# Mutating a minibinder against pyridoxamine 5'-phosphate oxidase

The binder covers two neighbouring surfaces of pyridoxamine 5'-phosphate oxidase from Pseudomonadota: a set of strands, and a largely nonpolar helix with the loop leading into it. The binder, a 73-residue miniprotein, lays its long N-terminal loop across the strands and sets its first two helices against the target helix.

Target sequence: MSMPQMVTAPSPPDRPPPDRPLLDQARVAFLLGPVSISLASHDAAGVPSLARAFGCRVAADRREVVVLVPTRTAESLLCDLAAGAPIAVVFSRPKTHETLQLKAPAARLGPLGPTDPQHMRASGNALAAELIALGYSAAFSHALVAPSKEDAVAVAFLPTLLFDQTPGPRAGRRLEPGP

Starting binder: MSGIYSPLTIQNPYGESITPQAVREALRSVRKALKEAPDDPEAEESGVRFLSSAFPDMPEEEVRRLVKEVKGR

The predicted pose of the binder on its target:
Amino acid sequence: MSMPQMVTAPSPPDRPPPDRPLLDQARVAFLLGPVSISLASHDAAGVPSLARAFGCRVAADRREVVVLVPTRTAESLLCDLAAGAPIAVVFSRPKTHETLQLKAPAARLGPLGPTDPQHMRASGNALAAELIALGYSAAFSHALVAPSKEDAVAVAFLPTLLFDQTPGPRAGRRLEPGP
Amino acid sequence: MSGIYSPLTIQNPYGESITPQAVREALRSVRKALKEAPDDPEAEESGVRFLSSAFPDMPEEEVRRLVKEVKGR
């Protein structure tokens, strides 16, 4: 098969959460490390929306993921999620280009928890440090990853699909739950 | 779009490359960073590097043009 008509990709149906969490400890450590985080959804007409997140937490049972989304640049995405649209979230480490993509049929929006502003700052600082080590200027790196002084929303979801999107021959492969 | 290498592009069976929107969001980030680091002589080159990493199939000349364009806004 080729990819050609998009019809050949298995349509992931709406599905129940898997019996085992998709995220093993190594995958959780990756999501909580120095990664860029991007979210996508779409409206009922199929018009896509994008936003960035700054910070992530994962529930102790590794089934629920929360990403922390500044609202000023995310209005369309948050509107689409509030309307019940599905979510895709990509986590990519700049140093290695290692990339994981999580998908869920829906997400829940809520206020930040009391420690989430600290998590956003810590996530931004870790990402900036990695960019600086890669040769980006310090001022550019901090400005790029600093959360704005604006309201943010916690976006919570229960991933049902996980893909390896690391550039290379394995990109696009669906990953199974760890043992 | 060849976006499987782009940390800002989401490609999968549910979605599609949203390259125009992804490019606009990346440029907004670069513009913010350039505005907040106006005295940094290396900031423009960092913006070029950021976009090239995010969109590896975009020609370097176009990346540089876009960065200069958003720096001037």
């Amino acid at each position: 098969m080729s990819m050609p008509q998009m019809v050949t990709a298995p349509s992931p149906p709406d599905r129940p959460p898997p019996d085992r969490p998709l995220l093993d400890q190594a995958r959780v450590a990756f999501l909580l490390g120095p990664v860029s985080i991007s979210l996508a959804s779409h409206d009922a007409a199929g018009v896509p929306s994008l936003a960035r997140a700054f910070g992530c937490r994962v529930a102790a049972d590794r089934r629920e993921v929360v990403v922390l989304v500044p609202t000023r640049t995310a209005e369309s995405l948050l509107c689409d999620l509030a309307a019940g649209a599905p979510i895709a979230v990509v986590f990519s480490r700049p140093k290695t280009h290692e990339t994981l993509q999580l998908k869920a049929p829906a997400a829940r929006l809520g206020p930040l928890g009391p420690t989430d502003p600290q998590h956003m700052r810590a996530s931004g600082n870790a990402l900036a440090a990695e960019l600086i080590a890669l040769g980006y200027s310090a001022a550019f790196s901090h400005a790029l990853v600093a959360p704005s002084k604006e309201d943010a929303v916690a976006v919570a979801f229960l991933p049902t699909l996980l893909f390896d999107q690391t550039p290379g021959p394995r990109a696009g492969r669906r990953l199974e739950p760890g043992p | 779009m060849s976006g499987i290498y782009s940390p800002l592009t989401i490609q999968n069976p549910y979605g599609e490359s949203i390259t125009p929107q992804a490019v606009r969001e990346a440029l907004r980030s670069v513009r913010k960073a350039l505005k907040e680091a106006p005295d940094d002589p290396e900031a423009e080159e960092s913006g070029v590097r950021f976009l090239s990493s995010a969109f590896p199939d975009m020609p370097e000349e176009e990346v540089r043009r876009l960065v200069k364009e958003v720096k001037g806004r």

All structures and outcomes here are computed, and none is measured in an assay. Mutations are always in the binder, and each mutant is built on and compared with the best design so far.

## Leu8 to Val, Ile18 to Leu, Glu25 to Ala, Glu36 to Arg

These mutations likely disfavor complex formation. The binder shifts, and Leu18 loses the hold Ile18 has on target Pro48 and Leu50. Arg36 gains hydrogen bonds to target Ser148 and the backbone of Ala143 and Ala146, but approaches the like-charged target Arg72. Lost packing and repulsion may both contribute. The starting design stays.

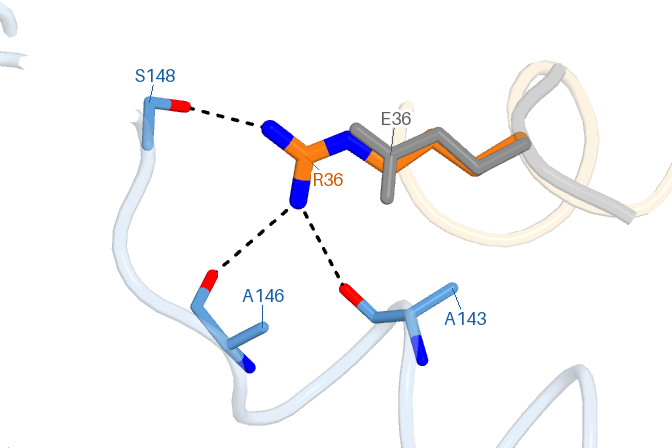
Glu36 to Arg near target Ala143, Ala146 and Ser148, with the old side chain gray, the new one orange and target residues blue. Here and below, any dashes link polar atoms that lie close in one sampled model; a bond that most other predictions lack is treated as absent in the text.

## Glu16 to Leu, Ser46 to Tyr

The predicted binding outlook is strongly negative, and the binder cannot be placed reliably. Glu16 has no lasting contact, whereas Ser46 nestles against target Tyr136 and Phe140 and hydrogen-bonds to the Ser137 backbone. A tyrosine ring probably does not fit there. Both mutations are dropped.

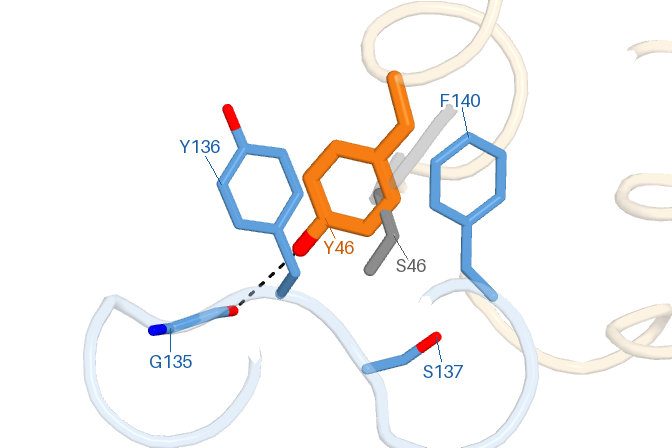
Ser46 to Tyr beside target Tyr136, Ser137 and Phe140.

## Gln11 to Lys, Asp40 to Arg

In this mutant, predicted recognition of the target is far poorer than in the best design so far, with no dependable binding position. Gln11 only grazes the target, while Asp40 hydrogen-bonds to target Ser137 and rests on Ala139. A long, positive arginine may disrupt that arrangement. Neither mutation is kept.

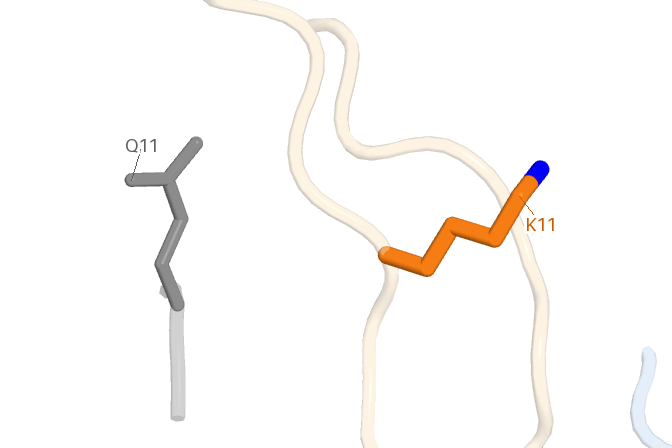
Gln11 to Lys laid onto the earlier pose, with no target residue close enough to draw.

## Tyr5 to Pro, Pro7 to Asp

Introducing this pair decreases predicted affinity. Light contacts disappear, from Tyr5 to target Pro167 and from Pro7 to target Val90 and Ser92, and the binder shifts. Moving a proline may reshape the loop. The pair is set aside.

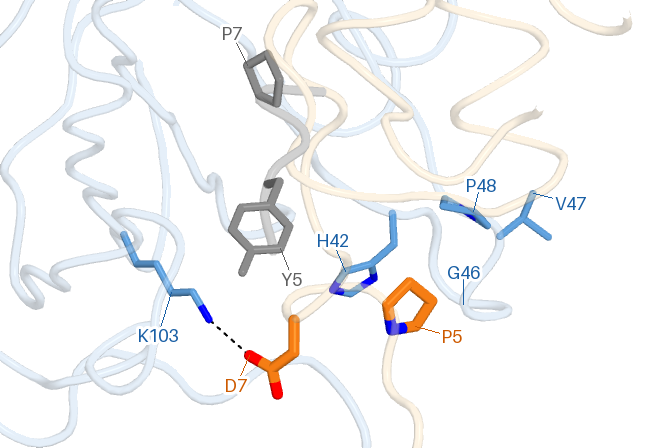
Tyr5 to Pro and Pro7 to Asp, with the old binder laid onto the new pose near target His42, Pro48 and Lys103.

## Leu8 to Val, Glu42 to Gln

This mutant keeps roughly the same predicted affinity. Position 8 has no lasting contact with either side chain, and Gln42 brushes target Ser137 just as Glu42 does. The starting design remains the best so far.

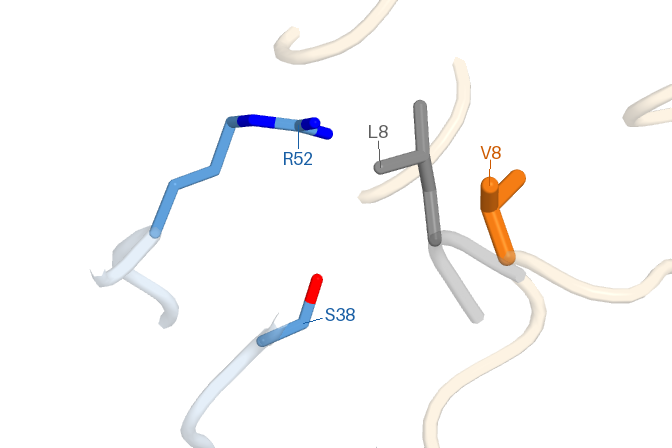
Leu8 to Val near target Ser38 and Arg52.

## Tyr14 to Glu, Glu36 to Gln

These mutations likely favor complex formation. Position 14 trades packing against target Pro12 for light contacts with target His42, Pro86 and Lys103, and binder Pro13 settles against His42. Gln36 still rests on target Ala143. The loop may seat better, though neither mutation can be credited alone. Both are carried forward.

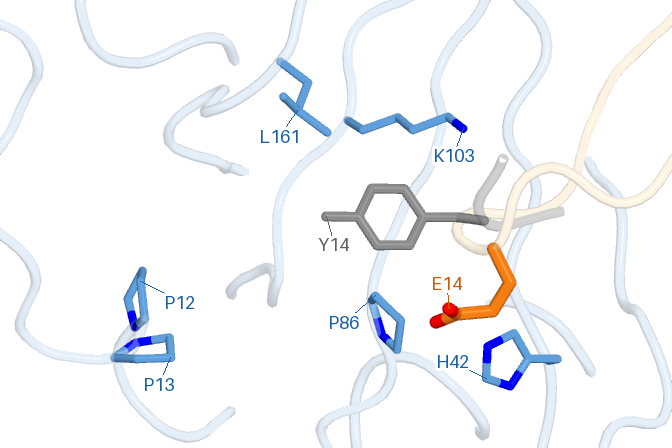
Tyr14 to Glu among target Pro12, His42, Pro86 and Lys103.

## Pro7 to Gln, Gly15 to Pro, Ser46 to Trp, Gly47 to Tyr

The predicted binding outlook is sharply negative, and no trustworthy complex emerges. Pro7 now lies against target His97, and Ser46 and Gly47 both face target Phe140. Two large rings there plausibly crowd the interface, although the loop changes may also hurt. All four are discarded.

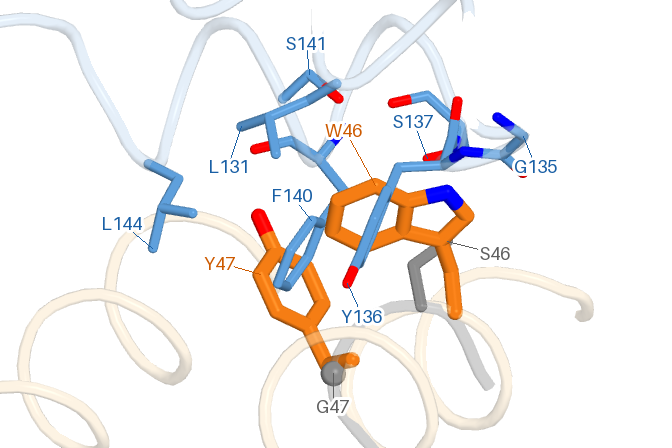
Ser46 to Trp and Gly47 to Tyr laid onto the earlier pose, near target Tyr136, Ser137 and Phe140.

## Tyr5 to Arg, Gln21 to Asn, Ala22 to Trp, Phe50 to Leu

Modelled recognition is far poorer than in the best design so far, and the binder's placement is uncertain. Phe50 normally presses against target Phe140 and Leu144, and Gln21 against target Pro48. Smaller replacements could leave gaps, while Trp22 could crowd target Leu50. None is retained.

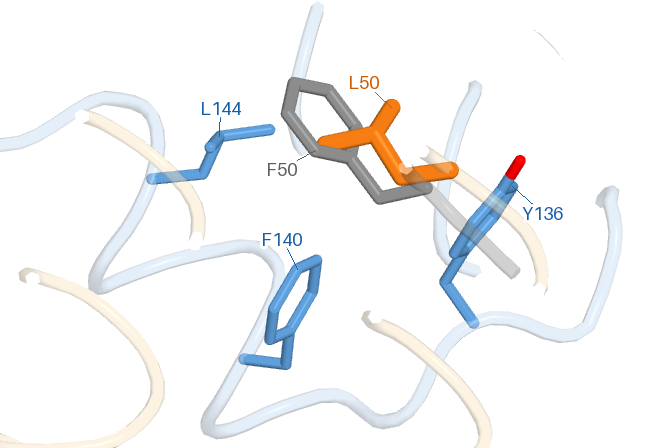
Phe50 to Leu beside target Tyr136, Phe140 and Leu144.

## Gly15 to Ala, Ile18 to Ala

Introducing these alanines lowers predicted affinity. Ala18 does not reach target Pro48 or Leu50, the binder shifts, and binder Pro13 leaves target Ser41 and His42. Leucine also loses the position 18 contacts, suggesting that isoleucine's branched shape matters. Both alanines are dropped.

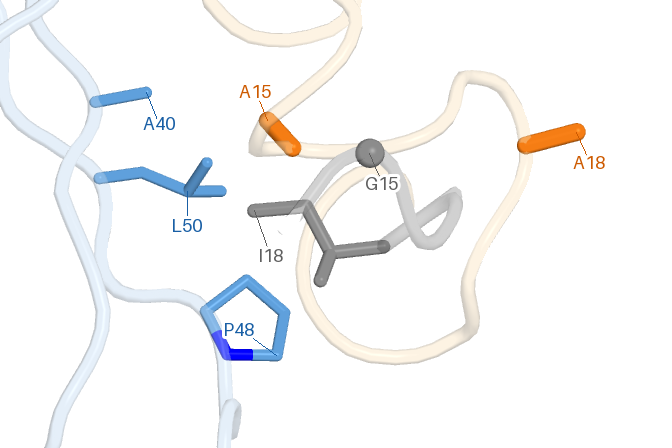
Ile18 to Ala and Gly15 to Ala, with the old binder laid onto the new pose near target Ala40, Pro48 and Leu50.

## Leu8 to Val, Ser46 to Lys

This mutant loses a great deal of predicted affinity and finds no reliable placement. Val8 was tolerated alongside Gln42, which points to Lys46. Like tyrosine and tryptophan, lysine is probably too large for the space serine fills by target Tyr136 and Phe140. The pair is rejected.

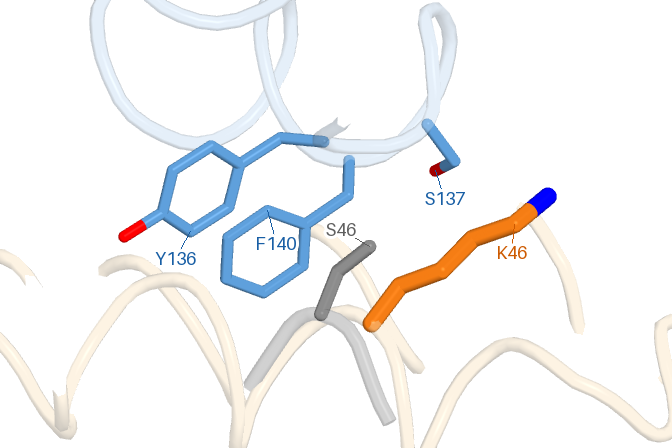
Ser46 to Lys laid onto the earlier pose, beside target Tyr136, Ser137 and Phe140.

## Tyr5 to Leu, Val30 to Tyr

These mutations likely disfavor complex formation strongly, leaving the bound position unresolved. Tyr5 only skims target Pro167, but Val30 sits directly against target Phe140, where a tyrosine may lack room. Neither is kept.

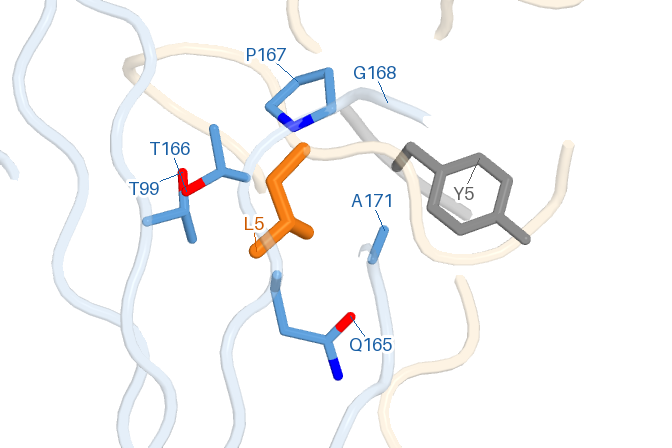
Tyr5 to Leu laid onto the earlier pose, near target Gln165, Thr166 and Pro167.

## Ser17 to Asp, Arg49 to Met

The binding outlook is likely positive. Arg49 hydrogen-bonds to the backbone of target Leu134 and leans on Tyr136; Met49 gives up that bond and lies against both Gly135 and Tyr136. A flexible nonpolar chain may suit this patch better. Position 17 has no lasting contact, but an indirect effect remains possible. Both are carried forward.

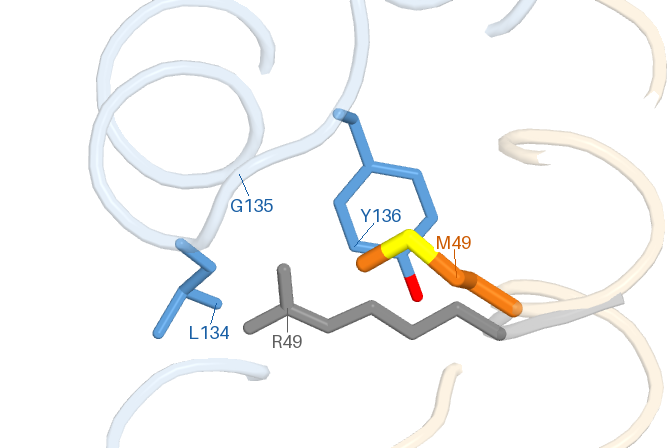
Arg49 to Met beside target Leu134, Gly135 and Tyr136.

## Gln11 to Gly, Lys32 to Met, Leu66 to Arg, Arg73 to Glu

Predicted recognition improves over the best design so far. Gly11 preserves a backbone hydrogen bond to target Gln101, which needs no side chain. Met32 loses faint contacts with target Ala143 and Ala146, and positions 66 and 73 make no steady contact. The contacts do not explain the gain. All four are carried forward.

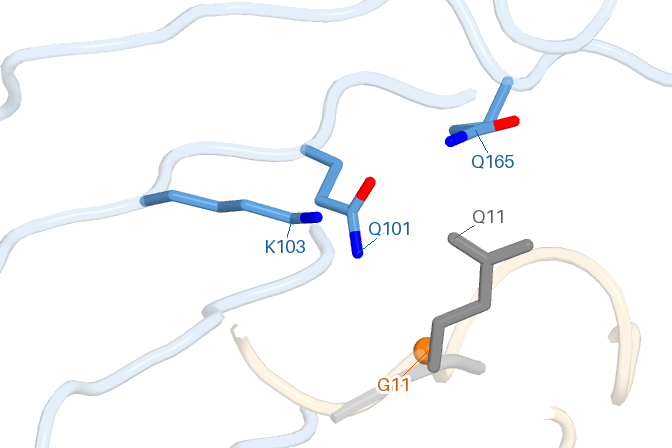
Gln11 to Gly near target Gln101, Lys103 and Gln165.

## Ser2 to Thr, Glu14 to Ile

Introducing this pair leaves predicted affinity about unchanged. The binder shifts, Ile14 loses the light contacts with target His42 and Pro86, and binder Ile18 slips off target Leu50. Negative charge at position 14 therefore seems dispensable. The best design so far stands.

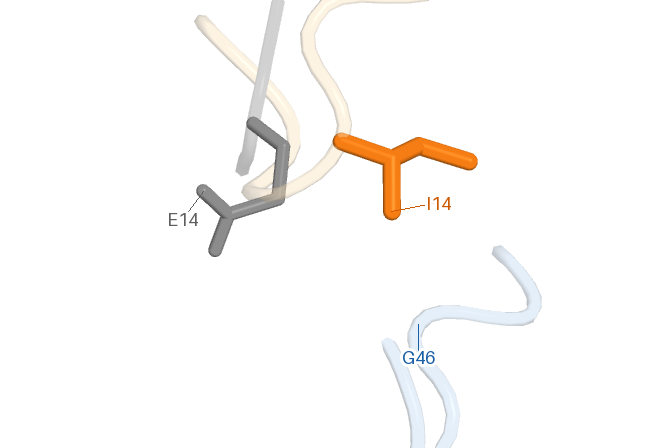
Glu14 to Ile, with the old binder laid onto the new pose near target Gly46.

## Ser2 to Ile, Arg28 to Glu, Glu42 to Leu, Ala43 to Val

This mutant loses predicted affinity. Glu28 drops a faint contact with target Thr73, and Val43 additionally brushes target Ala139. Binder Ala33 and Gln36 come away from target Ala143, and binder Leu34 from target Phe140. The larger Val43 might wedge the helices apart. All four are dropped.

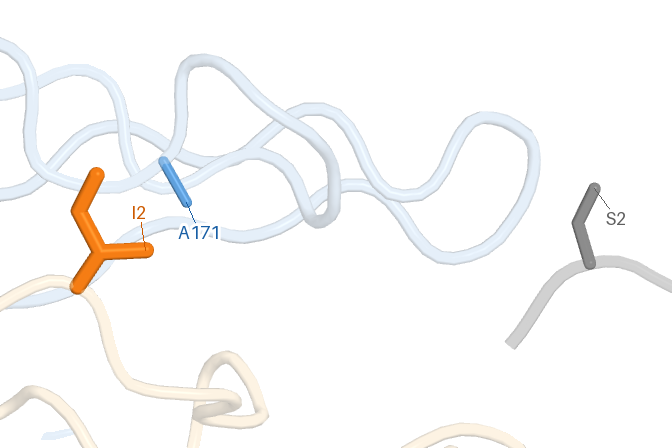
Ser2 to Ile, with the old binder laid onto the new pose near target Ala171.

## Ile4 to Leu, Asp40 to Glu

These mutations likely disfavor complex formation. Leu4 loses both the backbone hydrogen bond to target Ser36 and the packing against target Pro94. Glu40, one carbon longer than aspartate, no longer hydrogen-bonds to target Ser137 and only grazes Ala139. Either loss could matter, and neither mutation is kept.

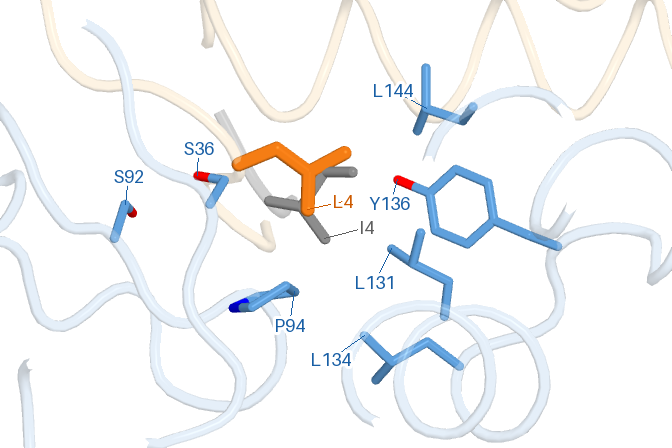
Ile4 to Leu near target Ser36, Ser92 and Pro94.

## The overall best design

The best design combines Gln11 to Gly, Tyr14 to Glu, Ser17 to Asp, Lys32 to Met, Glu36 to Gln, Arg49 to Met, Leu66 to Arg and Arg73 to Glu. It is predicted to bind far better than the start, with a confidently modelled interface.

Final binder: MSGIYSPLTIGNPEGEDITPQAVREALRSVRMALKQAPDDPEAEESGVMFLSSAFPDMPEEEVRRRVKEVKGE

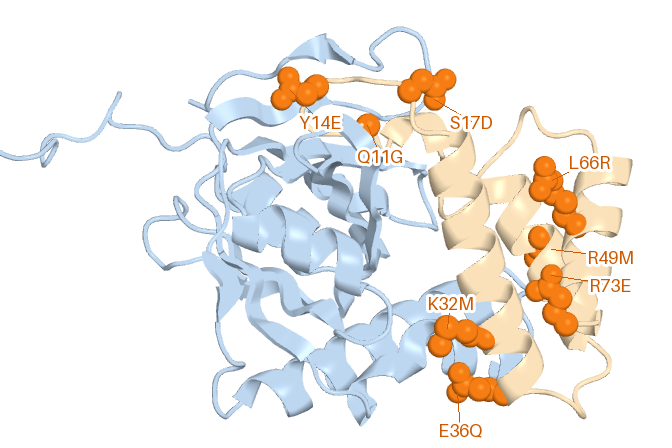
The final complex, with the target pale blue, the binder pale orange and side chains that differ from the start as orange spheres.

## What this target wants

On the target helix, the predictions favor close nonpolar packing. Binder Val30, Ala33, Leu34 and Phe50 surround target Phe140, and uncharged Gln36 rests on target Ala143. At the preceding target loop, they favor a small serine at binder position 46, a short aspartate at 40 for target Ser137, and methionine at 49 against target Gly135 and Tyr136.

Along the strands and adjoining loops, they favor binder Ile4 against target Pro94, Ile18 against target Pro48 and Leu50, and Pro13 against target His42 and its neighbours. The binder backbone at positions 4, 11 and 13 hydrogen-bonds to target Ser36, Gln101 and Lys103, respectively.

The predictions argue most consistently against large side chains at binder position 46. More tentatively, since mutations come in groups, they disfavor bulk at 30, a smaller residue at 50, longer side chains at 40, arginine at 36, and even leucine in place of isoleucine at 4 or 18.